Review of an antibody Fv designed against a DUF3343 protein

The target is a DUF3343 domain-containing protein from Bacillota, or possibly one domain of it. The site centres on its C-terminal strands, with neighbouring helices and loops.

Target sequence: MYILIGSVTTATRLKKAAEKIIGFPAYVVHTPSALNQGGCSYSVRVDDRALNEIRKIAGDNEIPIRRIYIERTVNGERVYDVVS

Starting Fv: VH: QVQLQESGPGLVKPSETLSLTCTVSGGSISSSGYSWGWIRQPPGKGLEWIGSIYSGEITNYNPSLKSRVTISVDTSKNQFSLKMNSMTAADTAVYYCARSEGRVRVKTGKDDGIYIDYWGQGTLVTVSS VL: QSALTQPPSVSGAPGQRVAISCTGSSANIGAGNPVHWYQQLPRTAPKLLIYGNNKRPSGVPDRFSGSQSGTSASLVITGLQPEDEADYFCQSSDQRLIAEVFGTGTKVTVL

Folding the sequences together gives this model.
């Protein structure tokens, strides 16, 4: 899944806080172009199973999340479901 | 065409738990790209989003209600449910079940947001002694 | 506790134009989150009227239109009909609350 953050600094804060607690690696990535509507150039990419833990970690560390997308493949095409 | 129908008690005593079920027909609750949720409307008042569930697993709850609310899915019955603990008179409302859509396709890149495309007819729940 | 504010009522004669404002903040409409509109006829469930700021679902007349600018949105009804007498609600996502939020609602009266 992709967690839209905005800045590389803030995305790195979430990655570092999450890696201490979750059983999955987290990556700071450029927001996929299909999801980038300006001003949100960086996201955290992590396994979908970490969603509830990541949201708690972001809340506890006062890290704002702009959007959460889950990547799906439907009929061989990539789509992103808006979760929040 | 998808249809949503609420079922459950119309009367709940204070401090008790509300339990409502939404039956989905004309479509599958397992269809991708949809969330299934609950909205309430106190008599003569506005709409309040309660929460939703995506893919039977991922829940989003209104933070003002989150401590009292559970939304779950029963795929074998094509149903989803609302449980709300510790009911009070302020919880008296019409409760609607709803389907929400939100999907971005790579080719178009357009995020139209999360919107409700189907509503149930609503069921009045009164909290009274 | 609504994050989106609407006028309580608007009115117009048949055939006239009415506009309904929906005022949000930087946490919702101002963050670029799309605005949706619902029509609630008396004693009925709400129905989707406009989504994605300005898109009409099939079966919604083209006299209904939506727009968004800054932290606000607008629903416009042209050629007002008696059957348009209803409550109208805007909705968007709020990224601070991590919630869907509805406007305060507007009653449209046809004179």
């Amino acid at each position: 899944m992709y967690i839209l953050i905005g800045s590389v600094t803030t995305a790195t804060r979430l990655k570092k806080a999450a890696e201490k607690i979750i059983g999955f690696p987290a990556y700071v990535v450029h927001t996929p172009s299909a999801l980038n509507q300006g001003g949100c150039s960086y996201s955290v990419r992590v396994d979908d199973r970490a969603l509830n833990e990541i949201r708690k970690i972001a809340g506890d560390n006062e890290i704002p999340i702009r959007r959460i997308y889950i990547e799906r493949t439907v009929n061989g095409e990539r789509v992103y479901d808006v979760v929040s | 065409q998808v249809q949503l129908q609420e079922s459950g008690p119309g009367l709940v005593k204070p401090s008790e738990t509300l339990s409502l079920t939404c039956t989905v027909s004309g479509g599958s609750i397992s269809s991708s790209g949809y969330s299934w949720g609950w909205i309430r409307q106190p008599p003569g008042k506005g709409l309040e989003w309660i929460g939703s569930i995506y893919s039977g697993e991922i829940t989003n709850y209104n933070p003002s209600l989150k401590s009292r609310v559970t939304i779950s899915v029963d795929t074998s019955k094509n149903q989803f449910s609302l449980k709300m603990n510790s009911m009070t008179a302020a919880d008296t409302a019409v409760y609607y079940c709803a389907r929400s859509e939100g999907r971005v396709r790579v080719k178009t890149g357009k995020d139209d947001g999360i919107y409700i495309d189907y509503w149930g007819q609503g069921t009045l729940v009164t909290v009274s002694s | 506790q609504s994050a989106l504010t609407q006028p309580p009522s608007v009115s117009g004669a048949p055939g006239q134009r009415v506009a309904i404002s929906c005022t949000g903040s930087s946490a919702n409409i101002g963050a670029g989150n799309p605005v949706h509109w619902y029509q609630q006829l008396p004693r009925t469930a709400p129905k989707l009227l406009i989504y994605g700021n300005n898109k009409r679902p099939s079966g919604v007349p083209d006299r209904f239109s939506g727009s968004q600018s800054g932290t606000s949105a607008s629903l416009v009804i042209t050629g007002l009909q008696p059957e348009d007498e209803a409550d109208y609600f805007c909705q968007s996502s709020d990224q601070r609350l991590i919630a869907e939020v509805f406007g305060t609602g507007t009653k449209v009266t046809v004179l």

All structures and binding effects here are computed, and none has been measured. Numbering is sequential along each chain. Each mutant is compared with the parent, meaning the best design up to that point.

Heavy-chain Ser55→Tyr leaves computed binding about the same. This CDR-H2 residue trades a hydrogen bond to target Arg72 for packing against that arginine, apparently an even exchange. Serine stays.

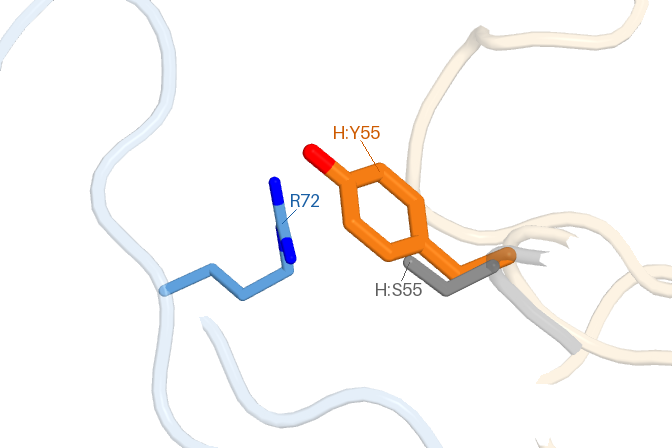
Heavy-chain Ser55→Tyr beside target Arg72, with the old side chain gray, the new one orange and the target blue. Here and below, any dashes link polar atoms that lie close in one sampled model; the text counts only contacts that most of the models share.

Heavy-chain Asp111→Tyr ranks level with the parent. In CDR-H3, the aspartate forms a salt bridge with target Arg67 and both hydrogen-bonds to and rests against target Tyr69. Tyrosine gives these up to lie against target Val82, which suggests that the polar contacts are replaceable. The parent is retained.

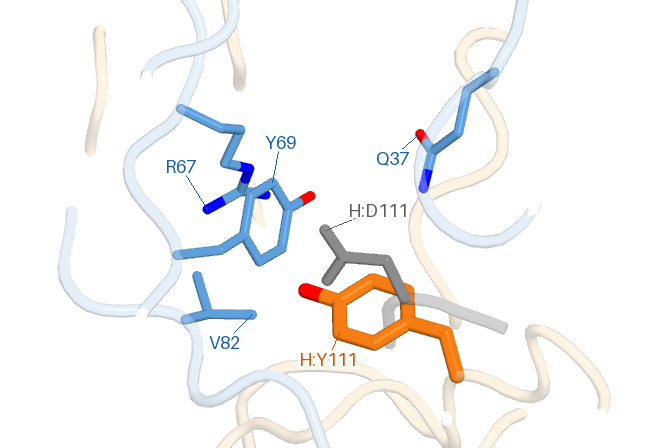
Heavy-chain Asp111→Tyr with target Gln37, Arg67, Tyr69 and Val82.

With heavy-chain Val104→Gly, the Fv is expected to be a far weaker binder. This CDR-H3 valine sits against target Leu35 while its backbone hydrogen-bonds to that of target Tyr80. The mutant cannot be placed reliably on the target. Glycine probably both removes a hydrophobic contact and loosens the backbone that pairs with the strand. Valine is kept.

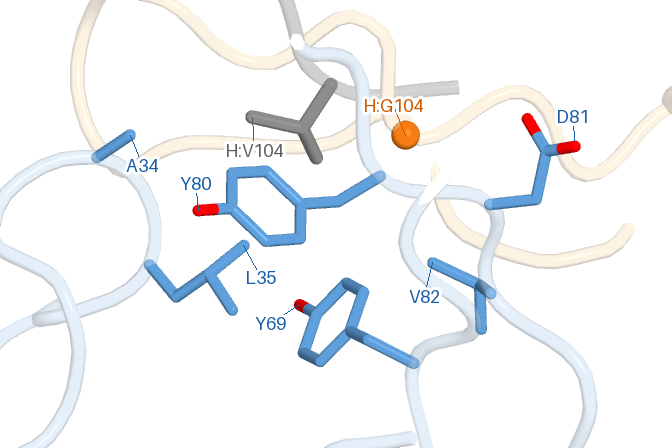
Heavy-chain Val104→Gly among target residues including Leu35, Tyr69 and Tyr80.

Heavy-chain Asn60→Leu makes little difference to predicted binding. The CDR-H2 asparagine hydrogen-bonds to target Arg55 and the backbone of target Val83. Leucine cannot make those bonds but fits against target Leu51, Arg55, Val83 and Ser84, which seems only to compensate. It is not adopted.

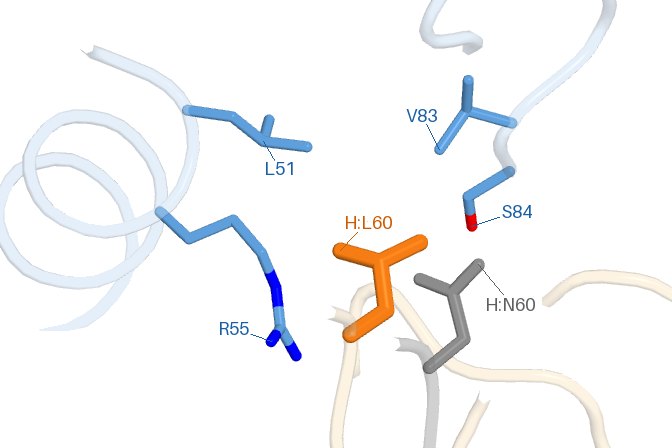
Heavy-chain Asn60→Leu with target Leu51, Arg55, Val83 and Ser84.

For heavy-chain Gly102→Asp/Ile114→Tyr, computed binding goes down sharply. In the parent both CDR-H3 residues meet target Val82, the glycine through a backbone hydrogen bond and the isoleucine through its side chain, which also reaches target Ser84. The mutant has no dependable modelled complex. The new charge, the larger ring or both could be responsible, and neither is kept.

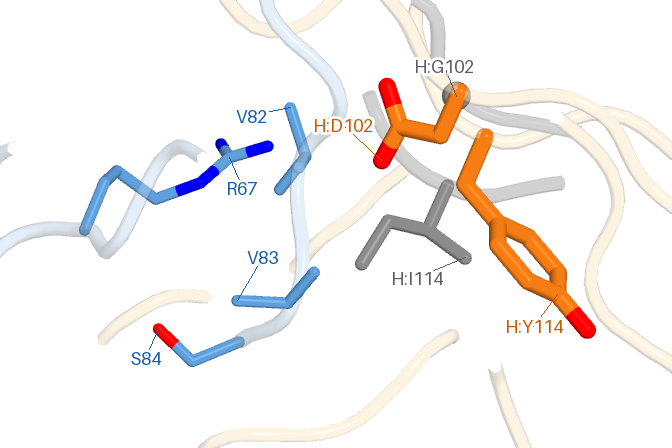
Heavy-chain Gly102→Asp/Ile114→Tyr near target Arg67, Val82, Val83 and Ser84.

Heavy-chain Gly109→Phe/light-chain Gly32→Leu ranks about the same as the parent. The CDR-H3 phenylalanine turns a glancing contact with target Ala34 into packing, and the CDR-L1 position gains a backbone hydrogen bond to target Arg67. These additions bring no evident benefit, so both glycines remain.

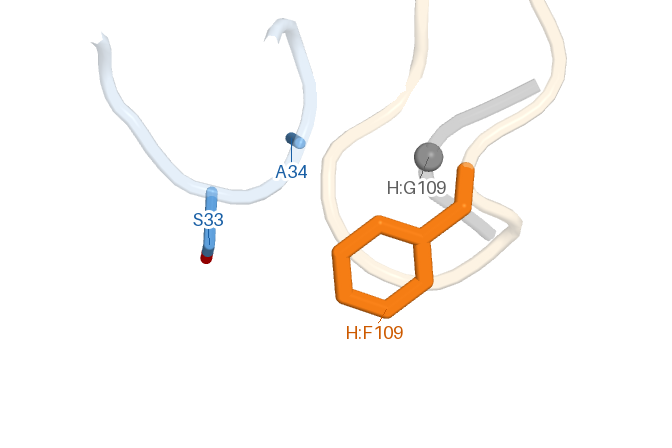
Heavy-chain Gly109→Phe beside target Ser33 and Ala34.

Heavy-chain Asp112→Pro ranks higher and becomes the parent. Neither residue makes lasting contact with the target, and the only gain is elsewhere, between heavy-chain Ile58 and target Ile70. The contacts do not readily explain the result. Proline restricts the backbone and may help hold CDR-H3 in a suitable shape.

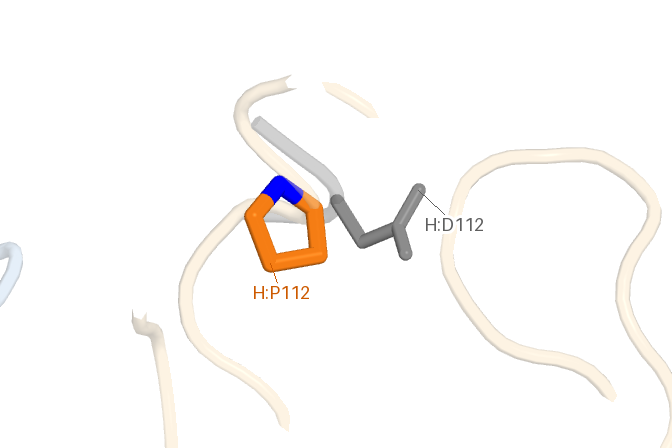
Heavy-chain Asp112→Pro, with no target residue near enough to be drawn.

Light-chain Ile98→Phe leaves computed binding close to that of the new parent. The CDR-L3 isoleucine only grazes target Arg55 and Ser84, whereas the ring settles against target Ile65. Heavy-chain Tyr54 meanwhile loses its packing with target Arg72, perhaps offsetting the gain. Isoleucine stays.

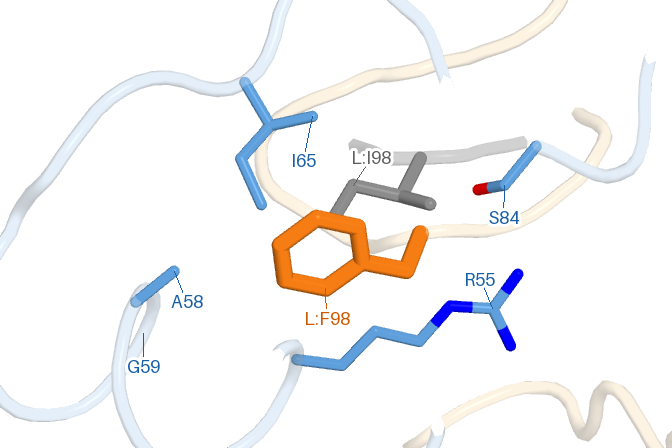
Light-chain Ile98→Phe among target residues including Arg55, Ile65 and Ser84.

Heavy-chain Gly102→Glu ranks far lower and is dropped. The backbone hydrogen bond to target Val82 survives, but heavy-chain Ser55 loses its bond to target Arg72, heavy-chain Val104 leaves target Tyr69, and heavy-chain Arg103 comes close to the like charge of target Arg72. Together with the earlier aspartate mutant, this suggests that an acid is poorly tolerated here, possibly because target Asp81 is nearby.

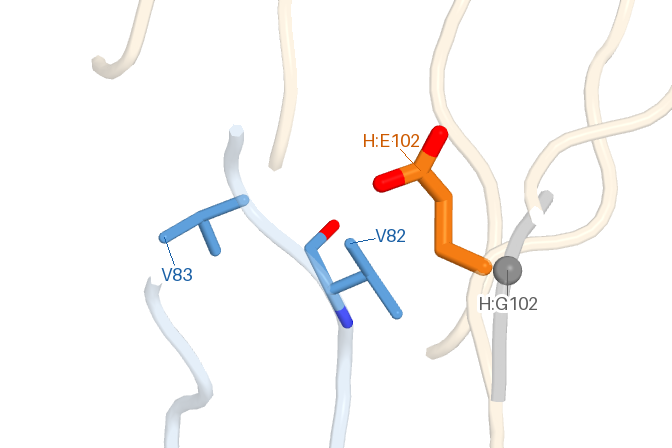
Heavy-chain Gly102→Glu beside target Val82 and Val83.

With heavy-chain Ile114→Leu, predicted binding is essentially unchanged. Isoleucine rests on target Val82, while leucine merely brushes it and target Val83. Close packing at this position therefore seems to contribute little. The parent stands.

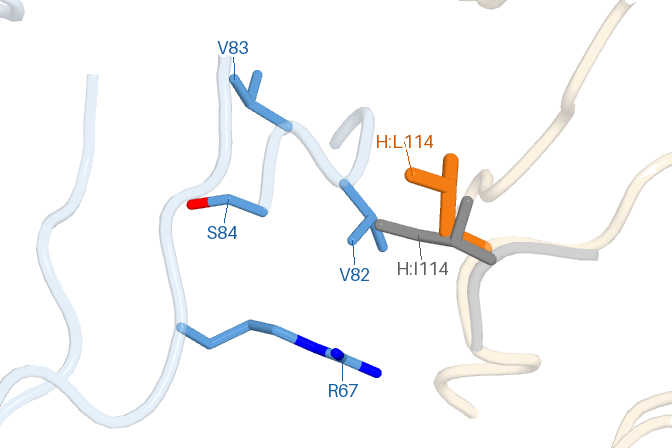
Heavy-chain Ile114→Leu with target Arg67, Val82, Val83 and Ser84.

Heavy-chain Asn60→Leu/Lys110→Ile ranks alongside the parent. Leucine again exchanges hydrogen bonds for packing against target Arg55 and Val83, and heavy-chain Thr59 gains a hydrogen bond to target Asn52. Heavy-chain position 110 has no consistent target contact as either lysine or isoleucine. Neither replacement is carried forward.

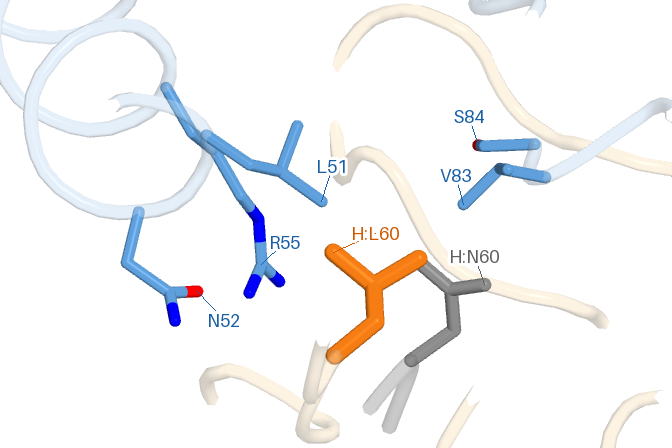
Heavy-chain Asn60→Leu among target residues including Asn52, Arg55 and Val83.

For heavy-chain Gly113→Gln/Ile114→Val, computed binding holds steady. The glycine only skims target Arg67, and glutamine finds no stable partner. Valine preserves the contact with target Val82, so a smaller aliphatic side chain appears sufficient. The parent is unchanged.

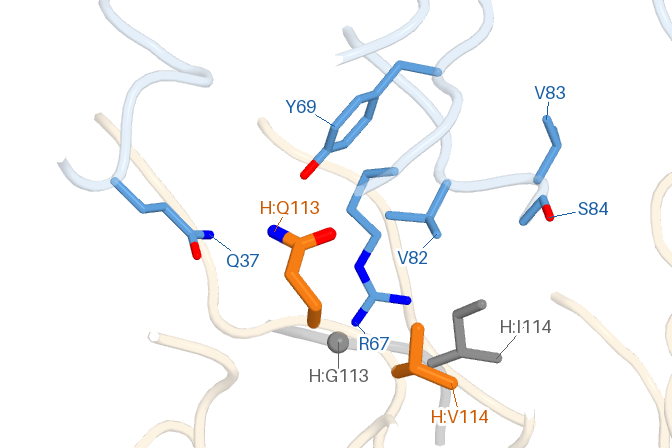
Heavy-chain Gly113→Gln/Ile114→Val near target residues including Arg67 and Val82.

Heavy-chain Gly102→Thr/Asp111→Ile is expected to be a stronger binder, and both replacements enter the parent. Threonine keeps the backbone hydrogen bond to target Val82 and adds packing against it without bringing a charge. Isoleucine gives up the salt bridge to target Arg67 and the hydrogen bond to target Tyr69, and lies against target Leu35, Gln37 and Tyr69. Light-chain Asn33 now hydrogen-bonds to target Arg67. Better coverage of this largely hydrophobic patch is a plausible cause, but neither replacement is tested alone.

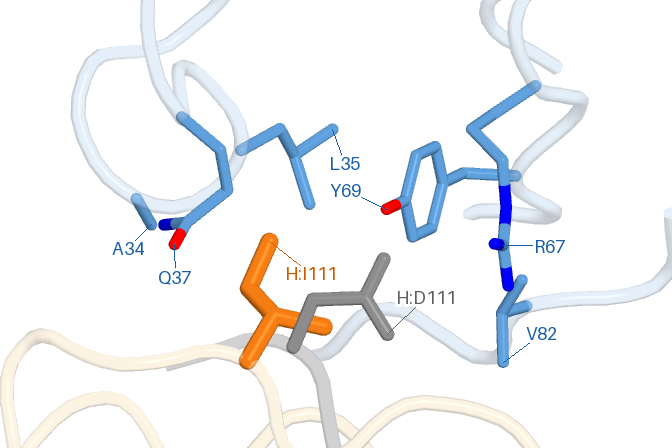
Heavy-chain Asp111→Ile among target residues including Leu35, Gln37, Arg67 and Tyr69.

Heavy-chain Ser55→Leu has no clear effect on the ranking and is not kept. Both side chains make only marginal contact with target Arg72. As with tyrosine earlier, a larger residue here seems to offer nothing.

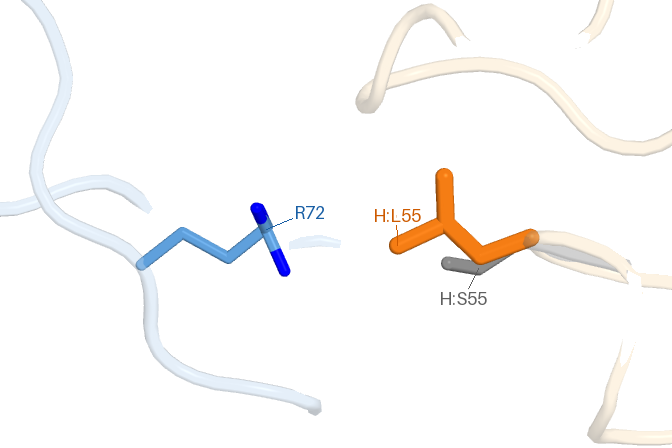
Heavy-chain Ser55→Leu beside target Arg72.

With heavy-chain Arg103→Tyr, computed binding goes down steeply. This CDR-H3 arginine lies along target Val79 and Asp81 and forms a salt bridge with the latter. The mutant yields no trustworthy bound arrangement, probably because a rigid, neutral ring cannot supply that charge pairing. Arginine is retained.

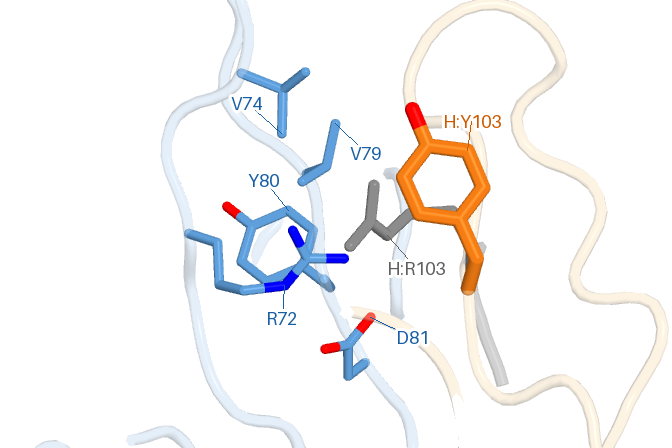
Heavy-chain Arg103→Tyr among target residues including Arg72, Val79 and Asp81.

Heavy-chain Glu101→Asn/Val106→Ala ranks higher, and both CDR-H3 replacements are kept. Where valine only lightly touches target Ala34, alanine sits against target Arg78 and makes a backbone-to-backbone hydrogen bond with it. The smaller side chain may let the loop pair further along the strand. Heavy-chain position 101 has no persistent target contact before or after, but removing its charge could also matter, so the credit cannot be divided.

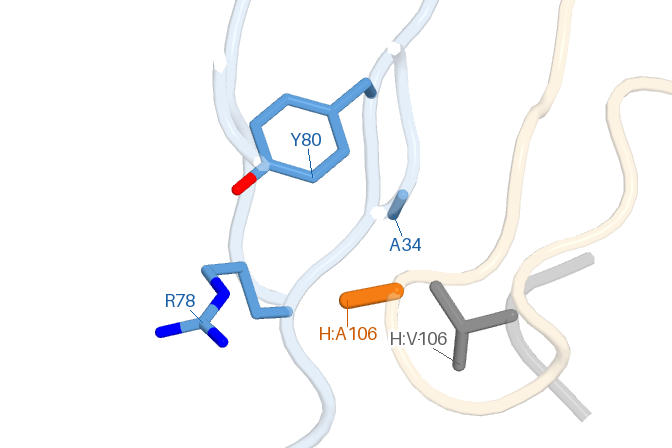
Heavy-chain Val106→Ala with target Ala34, Arg78 and Tyr80, the old binder laid onto the new pose.

This last mutant is the best design overall and is predicted to be a far stronger binder than the starting Fv, with a confidently modelled interface. It carries heavy-chain Glu101→Asn/Gly102→Thr/Val106→Ala/Asp111→Ile/Asp112→Pro, all in CDR-H3.

Final Fv: VH: QVQLQESGPGLVKPSETLSLTCTVSGGSISSSGYSWGWIRQPPGKGLEWIGSIYSGEITNYNPSLKSRVTISVDTSKNQFSLKMNSMTAADTAVYYCARSNTRVRAKTGKIPGIYIDYWGQGTLVTVSS VL: QSALTQPPSVSGAPGQRVAISCTGSSANIGAGNPVHWYQQLPRTAPKLLIYGNNKRPSGVPDRFSGSQSGTSASLVITGLQPEDEADYFCQSSDQRLIAEVFGTGTKVTVL

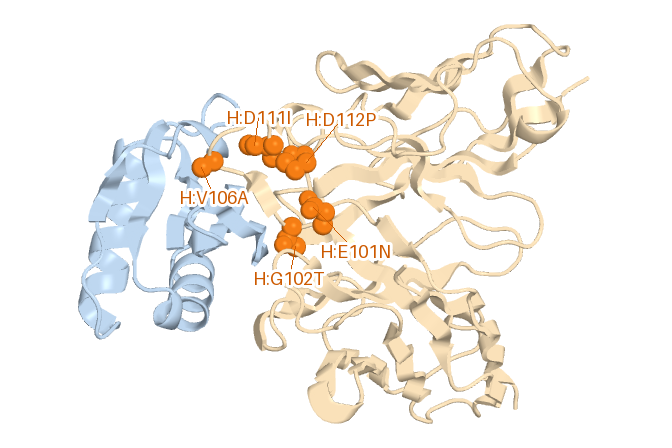
The final complex, with the target pale blue, the binder pale orange and the side chains that differ from the start as orange spheres.

The predictions favor a CDR-H3 that pairs with the target's last strand, with backbone hydrogen bonds from heavy-chain positions 102, 104 and 106 to target Val82, Tyr80 and Arg78, respectively. Along that heavy-chain stretch they favor a small neutral residue at 102, arginine at 103 for target Asp81, and a hydrophobic valine at 104 for target Leu35. Heavy-chain Pro112 helps on its own, while Thr102 with Ile111, and Asn101 with Ala106, are supported only as pairs.

Around this core, heavy-chain Tyr54 hydrogen-bonds to target Arg72 and Asp81, though its importance is untested, and heavy-chain position 114 accepts isoleucine, leucine or valine near target Val82. Larger or more hydrophobic residues at heavy-chain 55, 60 and 109 or light-chain 32 and 98 bring no predicted gain. The changes the predictions weigh against are an acid at heavy-chain 102, a neutral ring in place of heavy-chain Arg103, and glycine in place of heavy-chain Val104.